# An antibody Fv against the helical face of a DUF86 protein

The surface covered by the binder was a largely helical face of a bacterial DUF86 domain-containing protein, where hydrophobic side chains lay among charged ones and loops bordered the helices. The binder was an antibody Fv. All structures and outcomes described here were computed, and none was tested experimentally.

Target sequence: MSKREWKLFIEDILESIALIEKYIRKMDFNKFSKDRKTIDAVVRNLEIIGEASKYIPGNIKQKYKEIDWAGVVGLRNRIAHEYFGISAEIVWNIITKELTILKEQLKKI

Starting Fv: VH: EVQLVQSGAEVKKPGASVKVSCEASGYDFDDDLANWVRQATGQGPEWMGWMNLYIETTGYAQKFQGRVTLTGDTSISTAYMELSSLRSEDTAVYYCARLGSILFLMKDPDEDLWGRGTLVTVSS VL: DIVMTQSPSILSASVGDRVTITCRASQTESSTFAWYQQKPAEAPKLLIYKVKSLASGVPSRFSGSGSGTEFTLTISSLQPDDFGIYYCQQDYLLEWNFGQGTKVEIK

Modelled complex:
Amino acid sequence: MSKREWKLFIEDILESIALIEKYIRKMDFNKFSKDRKTIDAVVRNLEIIGEASKYIPGNIKQKYKEIDWAGVVGLRNRIAHEYFGISAEIVWNIITKELTILKEQLKKI
Amino acid sequence: EVQLVQSGAEVKKPGASVKVSCEASGYDFDDDLANWVRQATGQGPEWMGWMNLYIETTGYAQKFQGRVTLTGDTSISTAYMELSSLRSEDTAVYYCARLGSILFLMKDPDEDLWGRGTLVTVSS
Amino acid sequence: DIVMTQSPSILSASVGDRVTITCRASQTESSTFAWYQQKPAEAPKLLIYKVKSLASGVPSRFSGSGSGTEFTLTISSLQPDDFGIYYCQQDYLLEWNFGQGTKVEIK
């Protein structure tokens, strides 16, 4: 995989983060948890983030250790294993607490 | 050097409101949550709520739901906490802070960051 | 509501003593326990996170342990700088619950 190809996956992750931030802007949890359309859109973008992260080379992941790359890749698996549906509380925790930080770290790559 | 600089002490009457400011220096609030914690004399700390200033999302402790409003201004890296319908029991030191948390996507932080506190006294 | 109860409320000790503070939570789920130290006229400061991990700059004489609903902070050899108030804390789904505090004072 060429150097340019894996950087396109970084750009895909950044784009998905930006979409999630736009979708949830000015919300609180009560509003988010009742908005099925927004939840579905957020979940889809979290899946994109997790999938794209698989294609980031191991040497890059080792260089940027502030990111828990196993956690980011496992994001898709967590969503796929939510047997009783999506835990709105867990999703809300991740998207409000961590995505902005992840975005700023990814920009350094 | 990273610090949180809070506004000065306030004296209020019951029924009034107070607004405390918290400015980040050497640190960008856009990267983290602004938390608010209060502590009355002789008591443990009491968490009030958090705000992500960038996306303007909030969470409030149930005890303060409806009385506390968290806001921010990212252009000056400043968070605000407003507490309404003040009572004598609201007399406390109010802190802004970056608190530790369980993280799924980022390395867990190994230190916290607190402002110096703002004394709010509610008396008639 | 999760209630955090510390024992003892006040602990009188001498420099060099081994001291132990216990914290019980009424309920513990997917949360991580922490310990804070507070000196007079200062904000609380993180000592231990994730039950037993030392925060940045914390001396190795501090240690944490526990599981389930009971957690312990130990100071192996109390130093003059260690007098103050200690709080346990649990974070649960973006809600932070603190204990009522244990004051460690000179005997």

Residues were numbered sequentially along each chain rather than by an antibody scheme. The prefixes H: and L: denote the binder's heavy and light chains, and unprefixed residues belong to the target.

In the starting model, CDR-H2 met the target around Glu21 to Lys26 and at Trp92 and Thr96, while CDR-H3 reached from Lys97 and Glu98 to the loop at Glu66 to Asp68. CDR-H1 and CDR-L3 also made contact. Each candidate was built from, and compared with, the best design so far, termed the incumbent.

## 1. H:p.Asp30Glu and H:p.Phe104Leu

The takeaway for H:p.Asp30Glu with H:p.Phe104Leu was that predicted binding deteriorated. In CDR-H1, H:Asp30 had grazed Thr100, whereas glutamate made no lasting contact. In CDR-H3, leucine preserved the phenylalanine's packing against Arg78 and Ile94 and its backbone hydrogen bond to Glu98. L:Leu94 shifted from Asn93 to Phe29 and Trp92. These modest changes did not clearly explain the decline, and the starting design remained the incumbent.

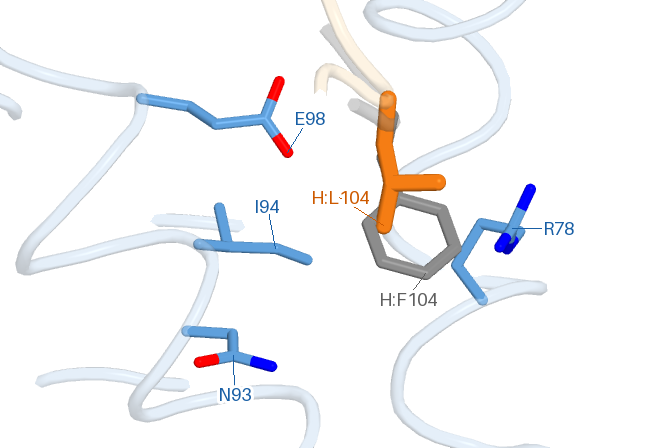
H:p.Phe104Leu beside Arg78, Asn93, Ile94 and Glu98, with the old side chain gray, the new one orange and target residues blue. Only one of the repeated predictions is pictured each time, with dashes for its possible hydrogen bonds; the text counts only contacts that most of the models share.

## 2. H:p.Glu56Tyr

According to the model, H:p.Glu56Tyr likely diminished binding greatly. H:Glu56, in CDR-H2, had rested against Lys26 and formed a salt bridge with it. With tyrosine, the Fv could not be placed reliably on the target. A neutral ring cannot replace an ion pair, which suggested that the negative charge mattered here. The mutation was discarded.

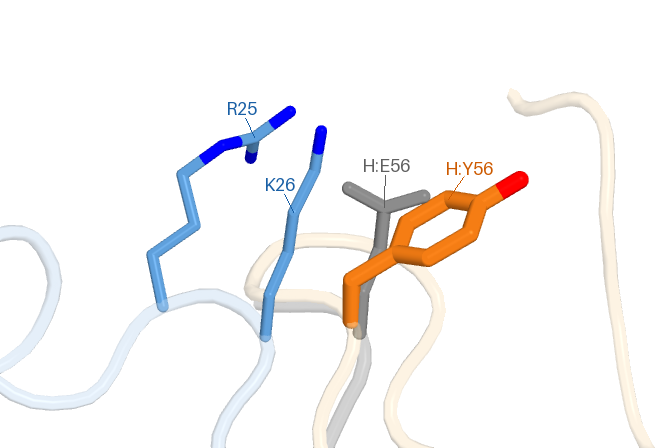
H:p.Glu56Tyr near Arg25 and Lys26.

## 3. H:p.Met106Thr and H:p.Lys107Gly

Given H:p.Met106Thr and H:p.Lys107Gly in CDR-H3, the candidate was expected to fall far short of the incumbent in binding. Threonine still touched Ile101, Leu102 and Gln105, but lost the methionine's contact with Ile67 and its backbone hydrogen bond to Glu98. Glycine kept the backbone pairing with Glu66 without the lysine's packing. Both shorter residues plausibly left the site underfilled, although their effects could not be separated. Neither was kept.

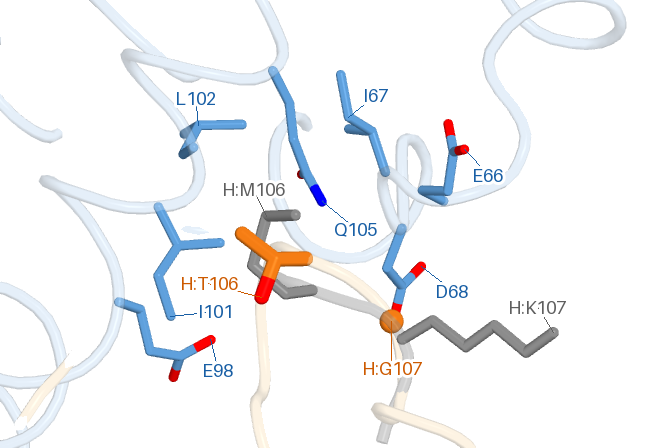
H:p.Met106Thr and H:p.Lys107Gly among Glu66, Ile67, Asp68, Glu98, Ile101, Leu102 and Gln105.

## 4. H:p.Ile102Asp

Where H:p.Ile102Asp was made, predicted affinity fell sharply. H:Ile102, in CDR-H3, had engaged the target only through a backbone hydrogen bond to Lys97, and the candidate yielded no dependable complex. Since aspartate has the same backbone groups, that contact did not explain the result. Replacing a branched hydrophobic residue with a charged one may have disturbed the loop itself. The incumbent stood.

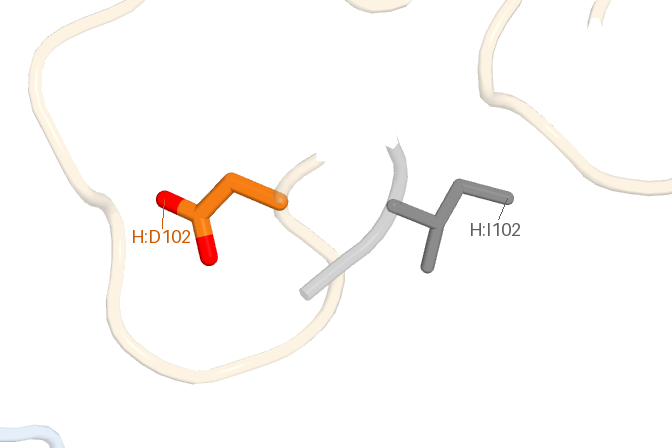
H:p.Ile102Asp laid onto the earlier design's pose, with no target residue close enough to be drawn.

## 5. H:p.Asp108Gln

For H:p.Asp108Gln, the conclusion was that predicted binding improved. Neither residue at this CDR-H3 position touched the target consistently, so direct contacts offered no explanation. Removing a negative charge may have favored the loop's bound shape or eased longer-range repulsion from acidic target residues. This candidate became the incumbent.

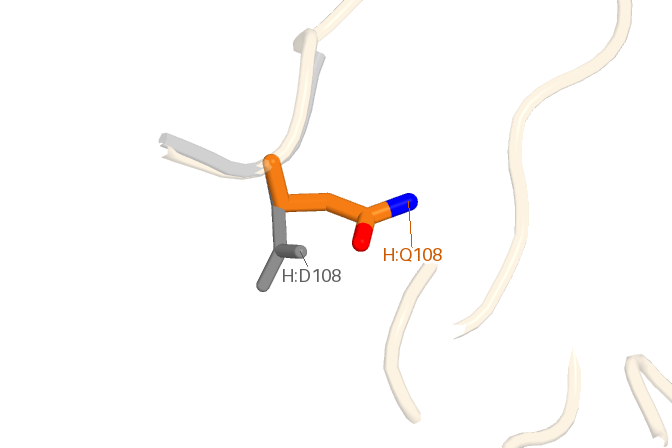
H:p.Asp108Gln, with no target residue close enough to be drawn.

## 6. H:p.Phe104Leu and L:p.Leu94Phe

The model indicated that H:p.Phe104Leu with L:p.Leu94Phe likely weakened binding severely. H:Leu104 retained Ile94 and the backbone bond to Glu98 but no longer reached Arg78. In CDR-L3, the larger L:Phe94 kept Asn93 and exchanged Trp92 for Glu89. Elsewhere, H:Ser101 lost a hydrogen bond to Lys97, while H:Lys107 gained a salt bridge with Glu66. The pair may have fitted the surface less closely, but neither mutation could be blamed alone. Both were dropped.

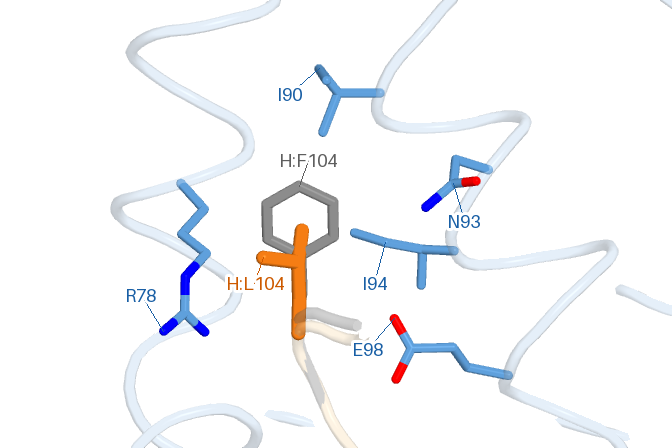
H:p.Phe104Leu with Arg78, Ile90, Asn93, Ile94 and Glu98.

## 7. H:p.Asn52Gly and H:p.Ser101Asn

With H:p.Asn52Gly and H:p.Ser101Asn, the candidate was expected to bind far less well than the incumbent. H:Asn52, in CDR-H2, had hydrogen-bonded to Thr100 and the backbone of Thr96, and H:Ser101, in CDR-H3, to Lys97. No trustworthy pose emerged after the change. Glycine has no side chain to make such bonds, and asparagine needs more room than serine, so either could have contributed. The incumbent was retained.

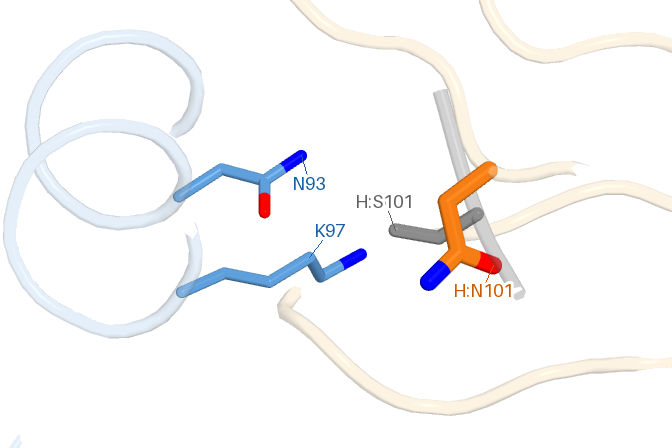
H:p.Ser101Asn beside Asn93 and Lys97.

## 8. H:p.Ser101Lys

When H:p.Ser101Lys was introduced, computed affinity slipped. The new CDR-H3 lysine still lay against Lys97 but lacked the serine's hydrogen bond to it. A long, positive side chain was probably a poor neighbor for another lysine, and the mutation was not adopted.

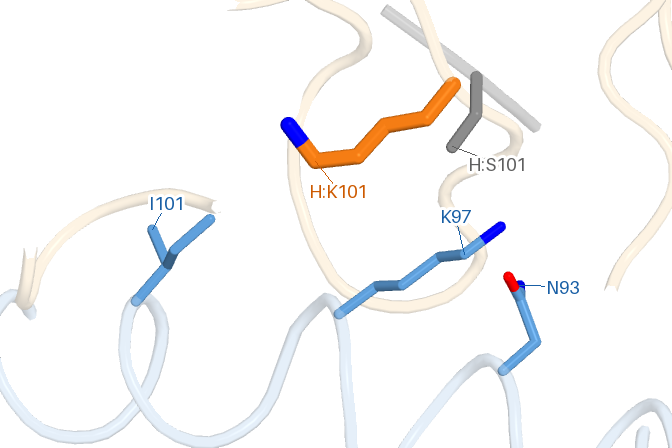
H:p.Ser101Lys near Asn93, Lys97 and Ile101.

## 9. H:p.Tyr54Arg

The takeaway for H:p.Tyr54Arg was that predicted binding deteriorated markedly. H:Tyr54, in CDR-H2, had packed against Glu21 and made a backbone hydrogen bond to Arg25. Arginine lost both, instead touching Thr100 and forming a salt bridge with Glu104. The new ion pair apparently could not compensate, perhaps because a ring held this loop better beside Glu21 and Arg25. The incumbent was unchanged.

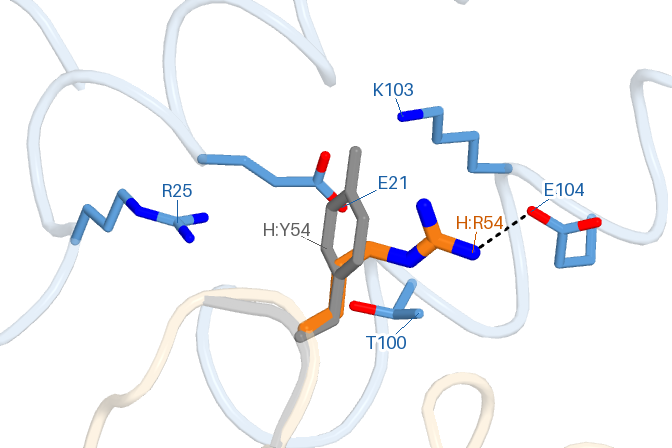
H:p.Tyr54Arg among Glu21, Arg25, Thr100, Lys103 and Glu104.

## 10. H:p.Met106Trp

By the model's account, H:p.Met106Trp likely reduced binding drastically. In the incumbent, this CDR-H3 methionine nestled among Glu66, Ile67, Ile101 and Leu102, with its backbone bonded to Glu98. The tryptophan candidate had no well-defined placement. A rigid indole was probably too bulky for a site that accommodated a slender, flexible chain, and methionine stayed.

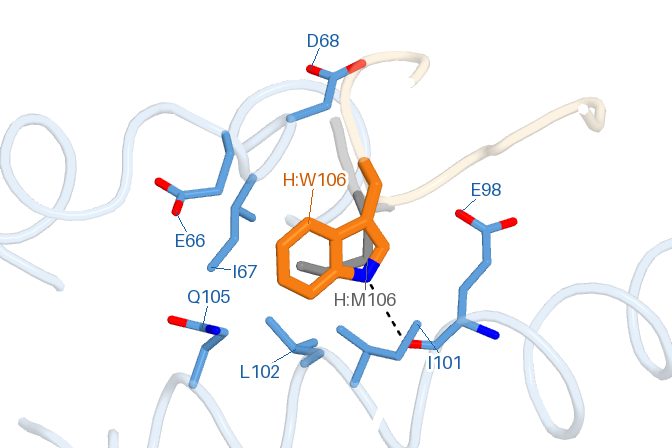
H:p.Met106Trp surrounded by Glu66, Ile67, Asp68, Glu98, Ile101, Leu102 and Gln105.

## 11. H:p.Tyr54His and H:p.Ile55Leu

Given H:p.Tyr54His and H:p.Ile55Leu in CDR-H2, the candidate was expected to surpass the incumbent in binding. Histidine kept the backbone bond to Arg25, hydrogen-bonded to Glu21 and Lys103, and packed against Thr100. Leucine reproduced the isoleucine's packing on Glu21 and Ile24 and its backbone pairing with Lys26. An imidazole can both donate and accept hydrogen bonds, which plausibly suited a position between an acid and a base, although neither mutation was tested alone. Both joined H:Gln108 in the new incumbent.

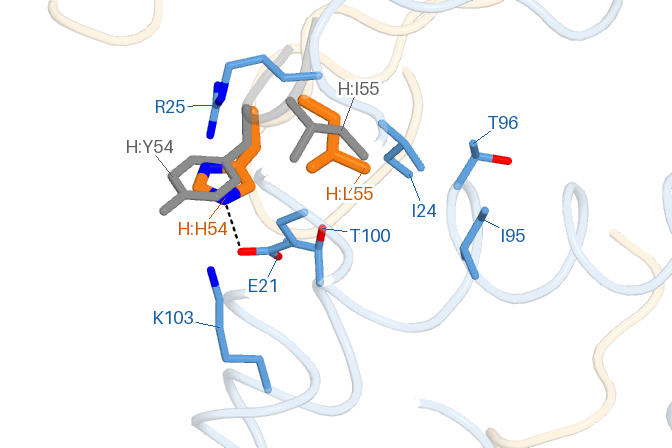
H:p.Tyr54His and H:p.Ile55Leu with Glu21, Ile24, Arg25, Ile95, Thr96, Thr100 and Lys103.

## 12. H:p.Ser101Lys and H:p.Lys107Gly

Where H:p.Ser101Lys and H:p.Lys107Gly were combined in CDR-H3, modelled affinity dropped steeply. H:Ser101 had only brushed Lys97 in this incumbent, and lysine found no stable partner. Glycine again preserved the backbone pairing with Glu66 while giving up the packing. New contacts from H:Trp50 to Lys97 and L:Leu93 to Glu89 evidently did not offset what may have been a looser loop. Neither mutation was carried forward.

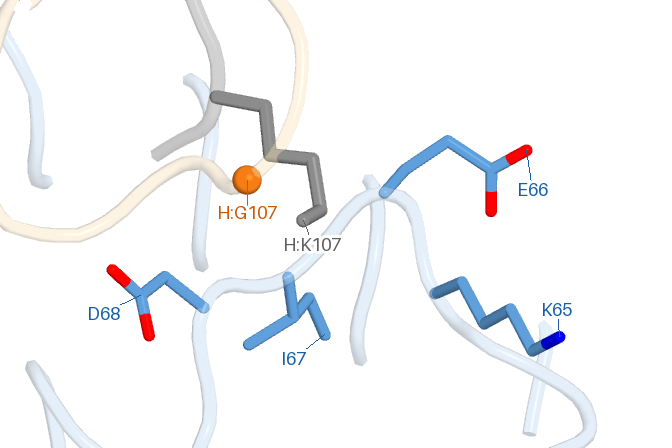
H:p.Lys107Gly alongside Lys65, Glu66, Ile67 and Asp68.

## 13. H:p.Asp31Ser and H:p.Leu105Glu

For H:p.Asp31Ser with H:p.Leu105Glu, the upshot was that predicted binding deteriorated severely. H:Asp31, in CDR-H1, had sat against the like-charged Glu104. H:Leu105, in CDR-H3, had packed among Val72, Leu75, Ile94 and Glu98, with backbone bonds to Asp68 and Glu98. The candidate could not be positioned with confidence. Serine should have relieved repulsion, so a carboxylate in a hydrophobic site flanked by acids was the likelier, though unisolated, cause. Both were discarded.

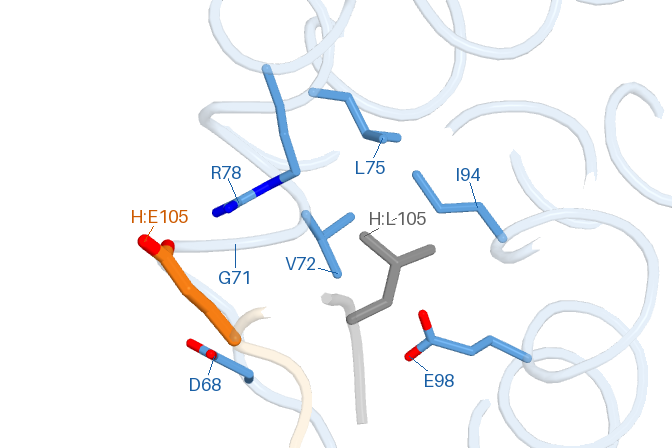
H:p.Leu105Glu laid onto the earlier design's pose, among Asp68, Gly71, Val72, Leu75, Arg78, Ile94 and Glu98.

## 14. H:p.Ile102Ala and H:p.Lys107Tyr

The model suggested that H:p.Ile102Ala with H:p.Lys107Tyr, both in CDR-H3, likely diminished binding. H:Ile102 had skimmed Asn93, and alanine lightly touched Lys97 and Glu98 as well. Tyrosine maintained the lysine's contacts with Glu66 and extended its packing to Ile67 and Asp68. The broader contact did not account for the decline, which might have reflected lost support within the loop or lost positive charge beside acidic residues. The incumbent held.

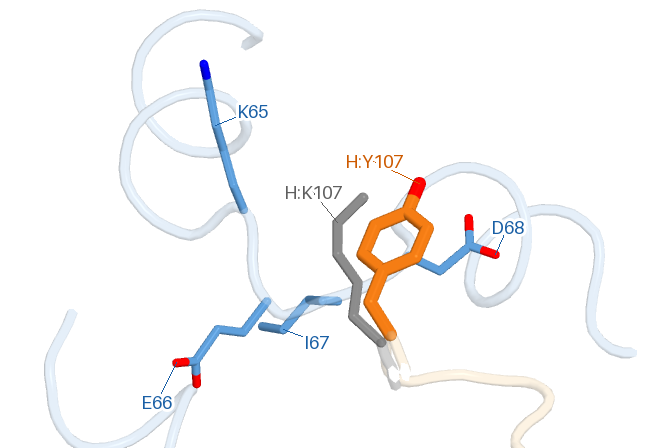
H:p.Lys107Tyr beside Lys65, Glu66, Ile67 and Asp68.

## 15. H:p.Thr58Asn and H:p.Met106Glu

Carrying H:p.Thr58Asn and H:p.Met106Glu, the candidate was expected to trail the incumbent in binding by a wide margin. H:Thr58, in CDR-H2, had made only glancing contact with Met27, Asp28 and Trp92, whereas H:Met106 had sat against Ile67, Ile101 and Leu102. No reliable binding mode was found. Glutamate was probably ill suited to those nonpolar neighbors and to nearby Glu66 and Glu98, though a contribution from asparagine could not be excluded. The pair was set aside.

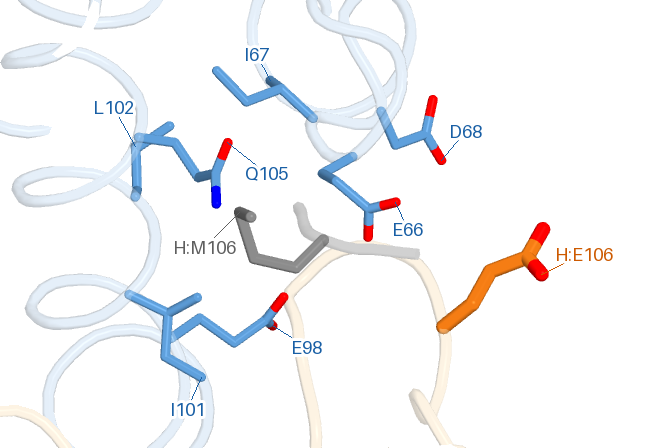
H:p.Met106Glu laid onto the earlier design's pose, with Glu66, Ile67, Asp68, Glu98, Ile101, Leu102 and Gln105.

## 16. H:p.Phe104Tyr and H:p.Leu105His

When H:p.Phe104Tyr and H:p.Leu105His were made in CDR-H3, predicted affinity declined. The Fv adopted a different pose, in which tyrosine merely grazed Arg44 and histidine had no persistent contact. The original pair's packing on Val72, Leu75, Arg78 and Ile94 was gone, as were its backbone bonds to Asp68 and Glu98. Added polarity may have disfavored that largely hydrophobic site. Neither mutation was retained.

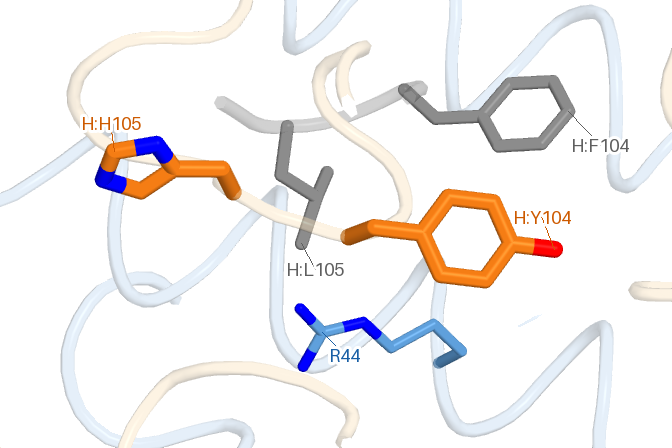
H:p.Phe104Tyr and H:p.Leu105His with Arg44, the old binder laid onto the new pose.

## 17. H:p.Ser101Lys

The takeaway for H:p.Ser101Lys in this incumbent was that predicted binding deteriorated greatly. Lysine pressed against Lys97, which serine had scarcely touched, and H:Asp31 lost its packing on Glu104. With no serine hydrogen bond to lose this time, bulk or like-charge repulsion seemed the better explanation for this candidate and candidate 8 alike. Serine was kept.

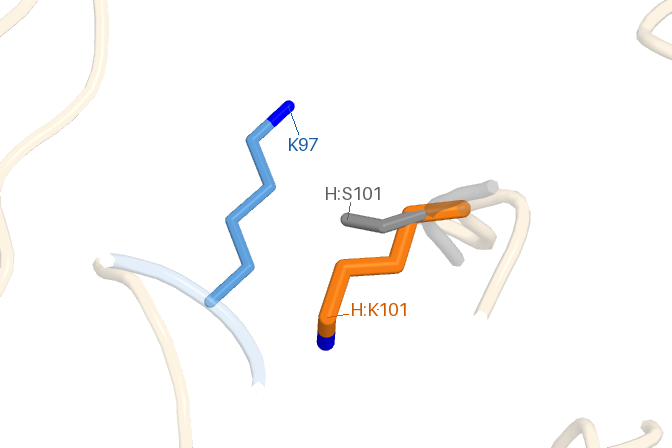
H:p.Ser101Lys next to Lys97.

## The final design

The best design overall was candidate 11, which carried H:p.Tyr54His, H:p.Ile55Leu and H:p.Asp108Gln. It was predicted to bind far better than the starting Fv, and its interface was modelled with confidence.

Final Fv: VH: EVQLVQSGAEVKKPGASVKVSCEASGYDFDDDLANWVRQATGQGPEWMGWMNLHLETTGYAQKFQGRVTLTGDTSISTAYMELSSLRSEDTAVYYCARLGSILFLMKQPDEDLWGRGTLVTVSS VL: DIVMTQSPSILSASVGDRVTITCRASQTESSTFAWYQQKPAEAPKLLIYKVKSLASGVPSRFSGSGSGTEFTLTISSLQPDDFGIYYCQQDYLLEWNFGQGTKVEIK

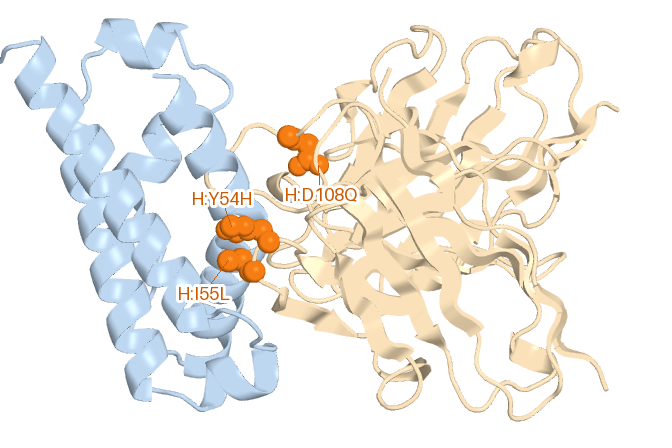
The whole final complex, with the target pale blue, the binder pale orange and side chains differing from the start as orange spheres.

## What the predictions favored for this target

The predictions favored a hydrophobic stretch in CDR-H3: H:Phe104 against Arg78 and Ile94, H:Leu105 against Val72, Leu75 and Ile94, and the flexible H:Met106 against Ile67, Ile101 and Leu102. Backbone hydrogen bonds tied this stretch and H:Lys107 to Glu66, Asp68 and Glu98. Around it, the preferred residues were the small H:Ser101, the nonpolar H:Ile102 and the neutral H:Gln108, the last without steady target contact.

In CDR-H2, they favored a compact polar ring, H:His54, between Glu21 and Lys103, together with the aliphatic H:Leu55 against Ile24. The acidic H:Glu56 paired with Lys26, and H:Asn52 bonded to the backbone of Thr96. In the final model, Lys97 also met an acid, L:Asp91, and packed against H:Leu33 and L:Trp96.

Single mutations argued against arginine at H:54, tyrosine at H:56, lysine at H:101, aspartate at H:102 and tryptophan at H:106. Paired mutations argued, less directly, against polar or charged residues at H:104 to H:106, leucine at H:104, glycine at H:52, and glycine or tyrosine at H:107. An added salt bridge or broader packing did not by itself bring better predicted binding, and the favored designs kept the hydrophobic contacts and backbone pairing intact.